The site on this uracil-DNA glycosylase-like domain-containing protein from Spirochaetia poses a mixed chemical problem: exposed hydrophobic side chains lie among lysines and arginines. A binder has to cover the greasy patches while accommodating the positive charges beside them. The candidate here is a helical minibinder of 84 residues. All structures and binding effects below are computed, and none is measured.

Target sequence: MLKGFAPIHTANSSVLILGTGPSVVSSLKQQYYGHERNAFWPIMASILAGPIENYEQKWDLLLANDIALWDVLAQFERKGSADSAYTEVIANDLRQFIDEHTQLRIILFNGKKAADLYRRLIGYYPVTVQFETLPSTSPAYTLDIGQKLKLWREAIIHPIQSLQKES

Starting binder: HKLTFLDVWFTPEQVAFATDEQKKELLRLFDILMDLHEKNVGKEPVSDKDEQAAYDTTDAQEALMNEVDDEFDEAEARRRGIRR

Computed backbone of the complex, before any changes:
Amino acid sequence: MLKGFAPIHTANSSVLILGTGPSVVSSLKQQYYGHERNAFWPIMASILAGPIENYEQKWDLLLANDIALWDVLAQFERKGSADSAYTEVIANDLRQFIDEHTQLRIILFNGKKAADLYRRLIGYYPVTVQFETLPSTSPAYTLDIGQKLKLWREAIIHPIQSLQKES
Amino acid sequence: HKLTFLDVWFTPEQVAFATDEQKKELLRLFDILMDLHEKNVGKEPVSDKDEQAAYDTTDAQEALMNEVDDEFDEAEARRRGIRR
């Protein structure tokens, strides 16, 4: 059974970033986006202007900027034969998370598959929260890194700047 | 929720579109990854061999998933008359 991580969040989280669920690489490394070639952390470091030399710094970078990080799937278990694999999935209680984070302005999906899973398993779209799908940070998604960064920056910076001015 | 492995990652239309060879390879790669996870979960350090296998198998799985997505999106664009 492949278990996801607890969310990175504060009570004041303004942005929530959602991946699909736990990966084997991230689980073995015990870190969100643990694949060395995943662009997520370099993109965050560029946008938020902070160090990412170890996991504690990565975590601190998100917390300092009120960015929450989670996945749609809480856990994922293989069942059945190789030719007709049967999978049990448990989704995270994202409706409760959204309702409890009253400062949340935008949910960003890391890739189309995260957005599709959210639609199918959660399906909760309150008018107070904007939803956007961003290009996957996976190394297998070949969009130019400059284009990935531009789209991620535009989606993150505006909500954060608005909340910082209000506080 | 109880889903087939393919239904976790693909819509029913995408599953119908993918070839039998693509589906079988996706299932094979998934089984390799789950075997690596079950062998290594809760055990540190993970051997260099198993870590490299996890990277390589993840890359192969994601590349094949992207191939299916891209081929499906291209076929859908042609069907709808959308040009790029």
């Amino acid at each position: 059974m492949l278990k996801g991580f607890a969310p990175i969040h504060t009570a004041n989280s303004s942005v929530l970033i959602l991946g699909t669920g736990p990966s084997v690489v991230s689980s073995l490394k015990q870190q969100y986006y643990g694949h060395e070639r995943n662009a997520f952390w370099p993109i965050m470091a560029s946008i938020l202007a902070g160090p990412i030399e170890n996991y504690e710094q990565k975590w601190d970078l998100l917390l300092a900027n009120d960015i929450a990080l989670w996945d749609v799937l809480a856990q994922f278990e293989r069942k059945g034969s190789a030719d007709s694999a049967y999978t049990e999935v448990i989704a995270n209680d994202l409706r409760q998370f959204i309702d409890e984070h009253t400062q949340l302005r935008i949910i960003l999906f890391n890739g189309k598959k995260a957005a599709d899973l959210y639609r199918r398993l959660i399906g909760y779209y309150p008018v107070t929260v904007q939803f956007e799908t961003l290009p996957s940070t996976s190394p297998a998604y070949t969009l130019d890194i400059g284009q990935k960064l531009k789209l991620w920056r535009e989606a993150i910076i505006h909500p954060i700047q608005s909340l910082q001015k209000e506080s | 929720h109880k889903l087939t492995f393919l239904d976790v990652w693909f819509t029913p239309e995408q599953v119908a579109f993918a070839t039998d060879e693509q589906k079988k390879e996706l299932l094979r790669l998934f089984d390799i990854l789950m075997d690596l996870h079950e062998k290594n979960v809760g055990k540190e350090p993970v051997s260099d061999k198993d870590e490299q296998a996890a990277y390589d198998t993840t890359d192969a799985q994601e590349a094949l998933m992207n191939e299916v997505d891209d081929e499906f999106d291209e076929a859908e664009a042609r069907r709808r008359g959308i040009r790029r």

Each design is made from, and compared with, the reference, meaning the best binder so far. The starting binder is the first reference.

## Design 1: position 2

Lys2 to Gln alters a residue in the binder's opening loop that rests against target Tyr86. Predicted binding strength seems level with the reference. Gln2 keeps the contact, which suggests that it needs no positive charge. Lys2 stays.

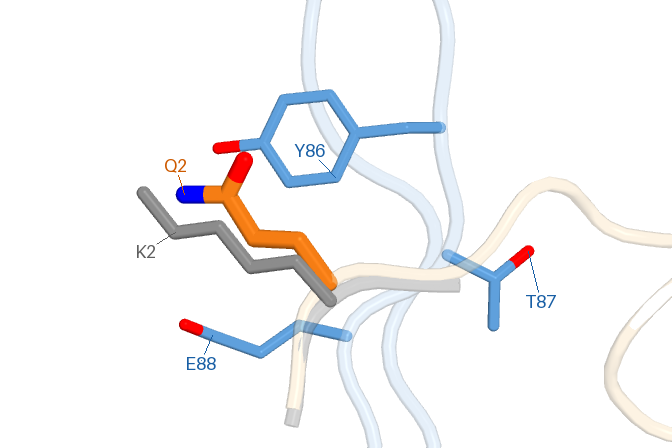
Lys2 to Gln, with the old side chain gray, the new one orange, and target Tyr86, Thr87 and Glu88 blue. Here and below, any dashes link polar atoms that lie close in one sampled model; a bond that most other predictions lack is treated as absent in the text.

## Design 2: positions 1 and 54

His1 to Trp comes with Ala54 to Met. His1 touches target Val89 and Leu121 and shares a backbone hydrogen bond with Val89; Ala54, in helix 4, grazes target Val24, Val25 and Leu28. The pair has essentially no effect on modelled binding. Trp1 repeats the histidine's contacts, and Met54 settles against Val24 and Leu28 without evident benefit. Neither is kept.

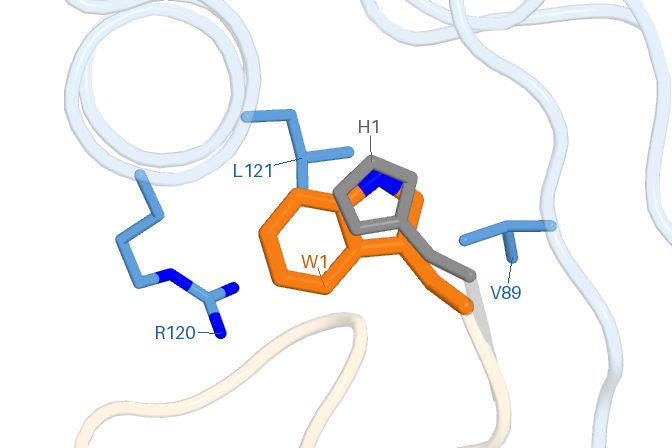
His1 to Trp beside target Val89, Arg120 and Leu121.

## Design 3: positions 27 and 37

Helix 3 takes Leu27 to Phe and His37 to Trp. Leu27 has no lasting target contact, while His37 touches target Leu2 and Val24 and hydrogen-bonds to Ser27. In the prediction, these mutations seem not to matter for binding. Trp37 adds target Met1 and Leu28, but binder Phe5 and Val8 leave target Phe76, possibly offsetting the gain. The reference stands.

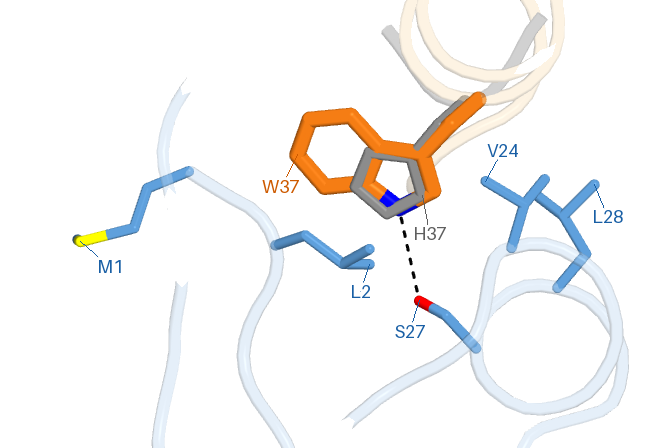
His37 to Trp among target Met1, Leu2, Val24, Ser27 and Leu28.

## Design 4: position 1

His1 to Phe replaces the ring lying against target Val89 and Leu121. It leaves the modelled binder about as sticky as the reference. Phe1 retains those contacts and the backbone bond, so the type of ring appears unimportant. His1 stays.

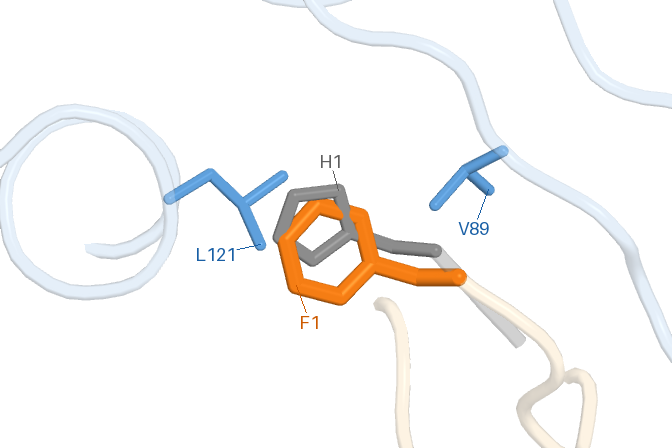
His1 to Phe beside target Val89 and Leu121.

## Design 5: positions 10 and 51

Phe10 to Val changes a loop residue that brushes target Lys113 and Arg120, and Glu51 to Lys changes the helix 4 salt-bridge partner of target Lys29. Binding drops steeply, per model, and both are discarded. Val10 makes a backbone hydrogen bond to Lys113, Lys51 finds no stable partner, and helix 1 loses contacts with target Phe76 and Arg120. Placing a positive charge near Lys29 is a plausible cause, but losing the Phe10 ring may also contribute.

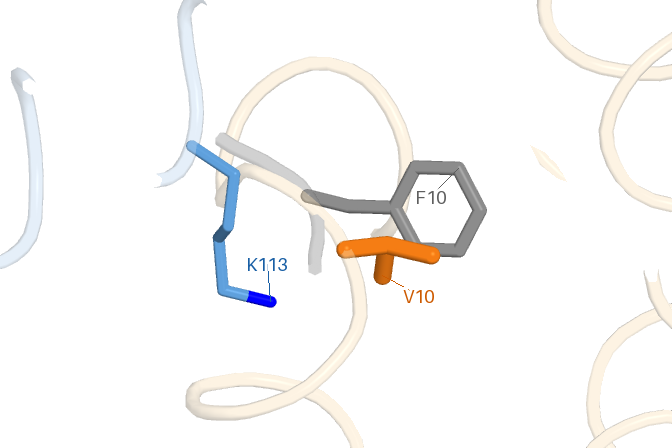
Phe10 to Val near target Lys113, with the old binder laid onto the new pose.

## Design 6: position 11

Thr11 to Lys affects a loop position with no persistent target contact. Compared with the reference, computed affinity shows no real change. Lys11 lies close to the like charge of target Arg119, a repulsion that solvent may screen. Thr11 stays.

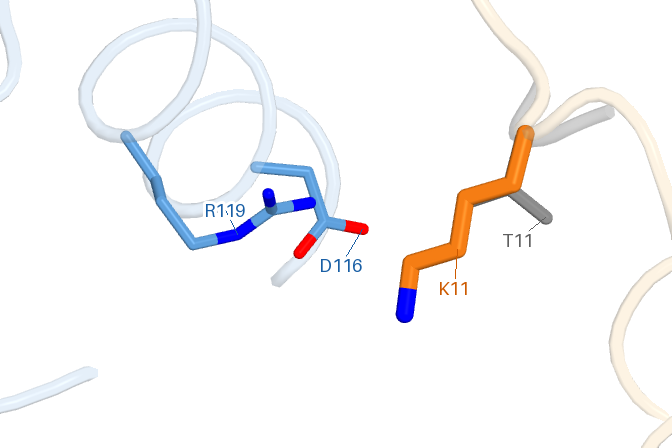
Thr11 to Lys near target Asp116 and Arg119.

## Design 7: position 3

Leu3 to Pro falls in the opening loop, where Leu3 hydrogen-bonds backbone to backbone with target Thr87. Predicted binding strength seems higher than for the reference. Pro3 keeps that bond, although binder His1 loses its bond to target Val89 and binder Phe5 leaves target Phe76. The contacts do not explain the gain; proline may stiffen the loop in a suitable shape. This design becomes the reference.

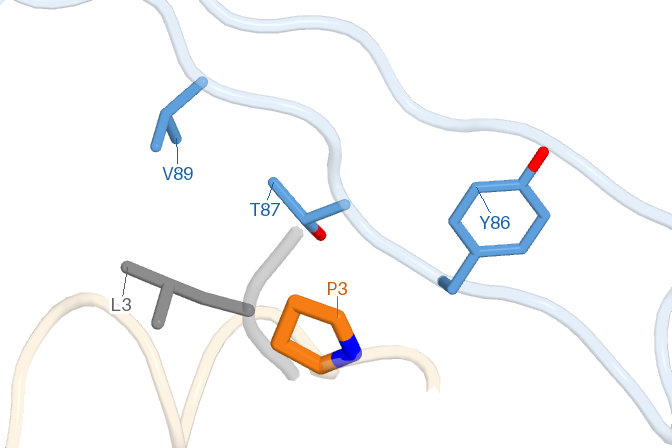
Leu3 to Pro alongside target Tyr86, Thr87 and Val89.

## Design 8: positions 31 and 59

Asp31 to Gly, in helix 3, joins Asp59 to Ile, in helix 4. Asp31 forms a salt bridge with target Arg78; Asp59 forms one with target Arg37 and hydrogen-bonds to His35. Together they have no appreciable effect on predicted binding. Gly31 holds Arg78 only through a backbone bond, and Ile59 meets target Pro139, so new packing may balance the lost charge pairs. Neither is carried forward.

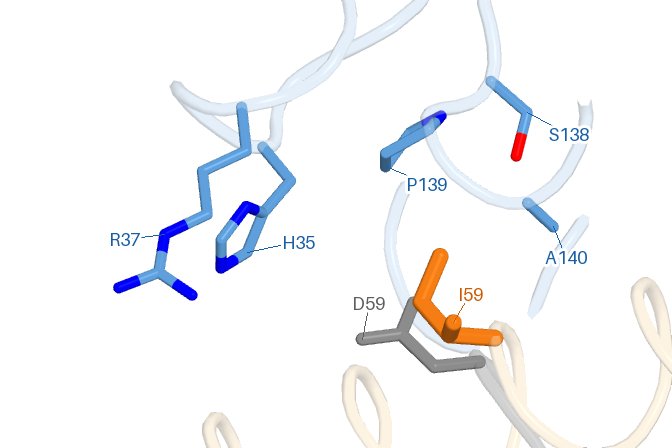
Asp59 to Ile amid target His35, Arg37, Ser138, Pro139 and Ala140.

## Design 9: positions 30 and 73

Phe30 to Asn removes a helix 3 ring from target Phe76 and Arg78, and Asp73 to Leu removes a helix 4 acid paired with target Lys112. The combination seems not to matter for computed binding. Asn30 only skims Phe76 and Leu73 has no steady partner, but binder Phe5 returns to Phe76, perhaps compensating. The reference is unchanged.

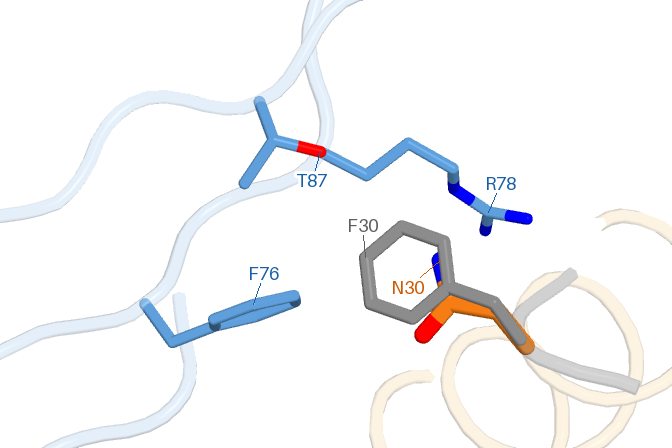
Phe30 to Asn near target Phe76, Arg78 and Thr87.

## Design 10: positions 51 and 59

Glu51 to Met and Asp59 to Ile replace helix 4 acids, the former paired with target Lys29, the latter with target His35 and Arg37. They render the modelled binder stickier toward the target. Met51 lies against target Leu28 and Lys29, while Ile59 nestles among His35, Arg37 and Pro139. Covering the nonpolar parts of these side chains may be worth more than exposed salt bridges. Neither mutation is tested alone, so the credit belongs to the pair, and both enter the reference.

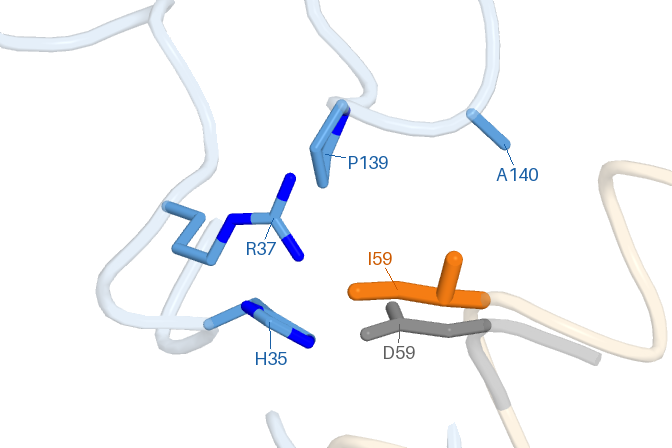
Asp59 to Ile against target His35, Arg37, Pro139 and Ala140.

## Design 11: position 9

Trp9 to Met changes a helix 1 residue that now contacts target Thr20, Leu73, Lys113 and Leu117. Binding rises, per model. Met9 gives up Thr20 and Leu73, reaches target Phe76, and keeps the other contacts, including a backbone bond to Lys113. Binder Asp70 also gains a salt bridge with target Lys112. A flexible hydrophobic chain may fit here more easily than a rigid indole. Met9 joins the reference.

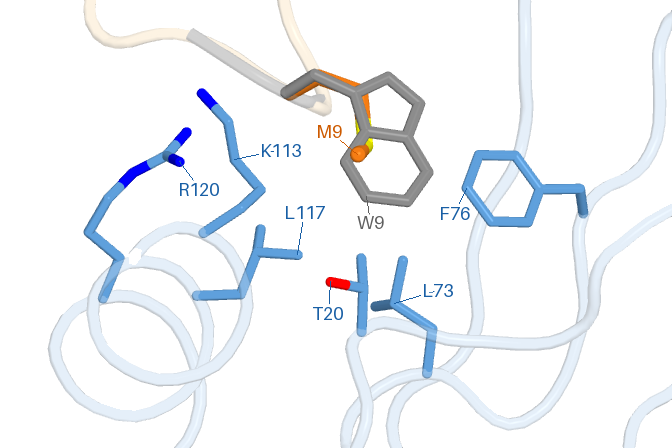
Trp9 to Met among target Thr20, Leu73, Phe76, Lys113 and Leu117.

## Design 12: position 30

Phe30 to Leu shrinks a side chain that now leans on target Arg78. Relative to the reference, expected affinity is about the same. Leu30 touches target Phe76 instead, while binder Met9 leaves that ring and binder Glu38 loses its bridge to Arg78. This looks like an even exchange, and Phe30 stays.

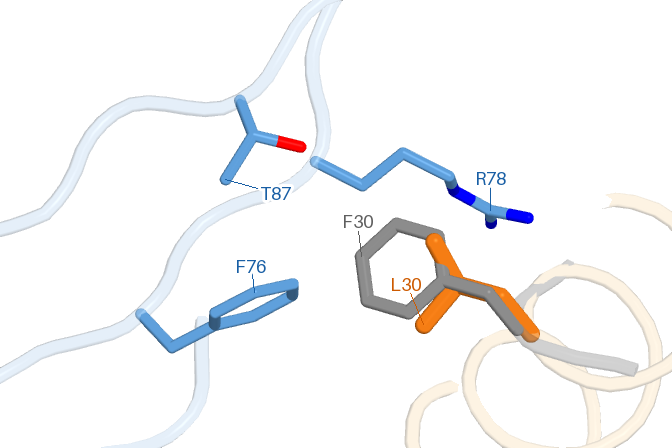
Phe30 to Leu near target Phe76, Arg78 and Thr87.

## Design 13: positions 8 and 54

Val8 to Ile accompanies Ala54 to Leu. Val8, in helix 1, sits on target Thr87 and Val89, and Ala54 just reaches target Val24 and Val25. Predicted binding strength seems level with the reference. Ile8 keeps the same partners. Leu54 presses on Val24, but binder Leu33 loses that contact, so the added bulk may merely redistribute packing. Neither is retained.

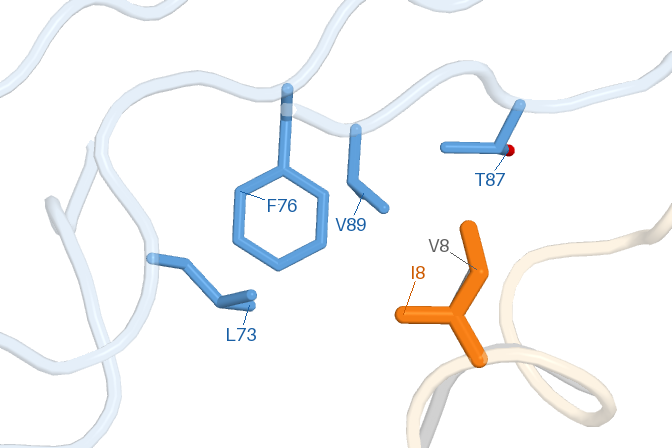
Val8 to Ile beside target Leu73, Phe76, Thr87 and Val89.

## Design 14: positions 9 and 10

Met9 to Asp comes with Phe10 to Asp. Met9 contacts target Phe76, Lys113 and Leu117, while Phe10 lightly touches Lys113 and Arg120. The pair greatly weakens predicted binding. Both aspartates form salt bridges with Lys113, but position 9 loses Phe76 and Leu117. The charge pairs probably cannot repay the lost hydrophobic contact and the cost of stripping water from carboxylates. Both are discarded.

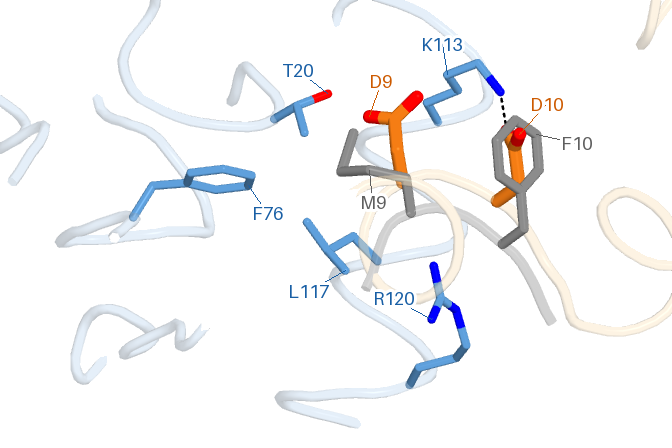
Met9 to Asp and Phe10 to Asp near target Phe76, Lys113, Leu117 and Arg120.

## Design 15: position 54

Ala54 to Val enlarges the side chain at the edge of target Val24 and Val25. It seems not to matter for modelled binding. Val54 meets both valines, but binder Met51 leaves target Leu28 and binder Met9 leaves target Phe76, which may cancel the benefit. Ala54 stays.

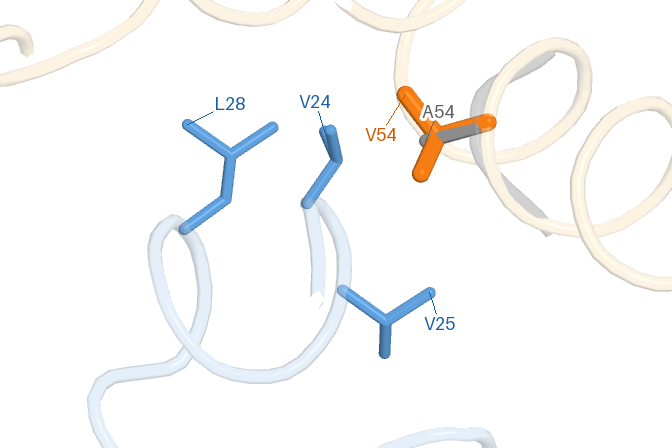
Ala54 to Val beside target Val24, Val25 and Leu28.

## What the target favors

The best binder overall is design 11, carrying Leu3 to Pro, Trp9 to Met, Glu51 to Met and Asp59 to Ile. Its predicted binding is far better than that of the start, and its interface is modelled with confidence.

Final binder: HKPTFLDVMFTPEQVAFATDEQKKELLRLFDILMDLHEKNVGKEPVSDKDMQAAYDTTIAQEALMNEVDDEFDEAEARRRGIRR

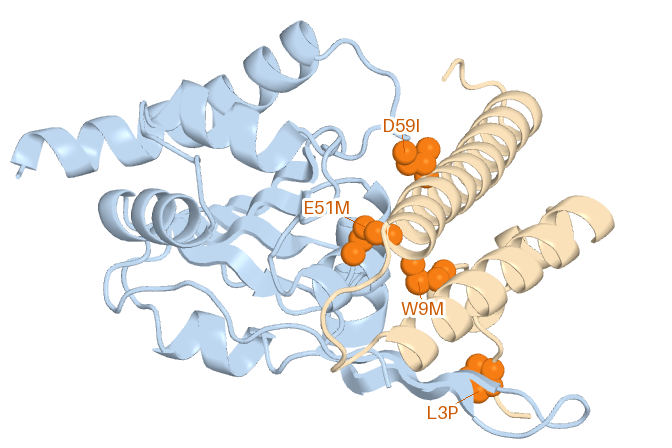
The final complex, with the target pale blue, the binder pale orange, and side chains that differ from the start as orange spheres.

The predictions favor proline at binder position 3, beside the backbone of target Thr87, and a flexible hydrophobe at 9, against target Phe76, Lys113 and Leu117. They also favor nonpolar side chains at 51 and 59 together, covering target Leu28, Lys29, His35, Arg37 and Pro139. Binder Val8, Leu33, Met34, His37 and Tyr55 supply further packing. Binder acids at 31, 35 and 38 surround target Arg78, and those at 69, 70 and 73 meet target Lys112 and Lys113, although designs lacking Asp31 or Asp73 hold level.

Extra bulk at 1, 8, 37 or 54 brings no predicted gain in the variants tried. The combinations to avoid, on these predictions, are aspartates at 9 and 10, and valine at 10 with lysine at 51. Both remove Phe10, so that ring is prudent to keep despite its slight contact with the target.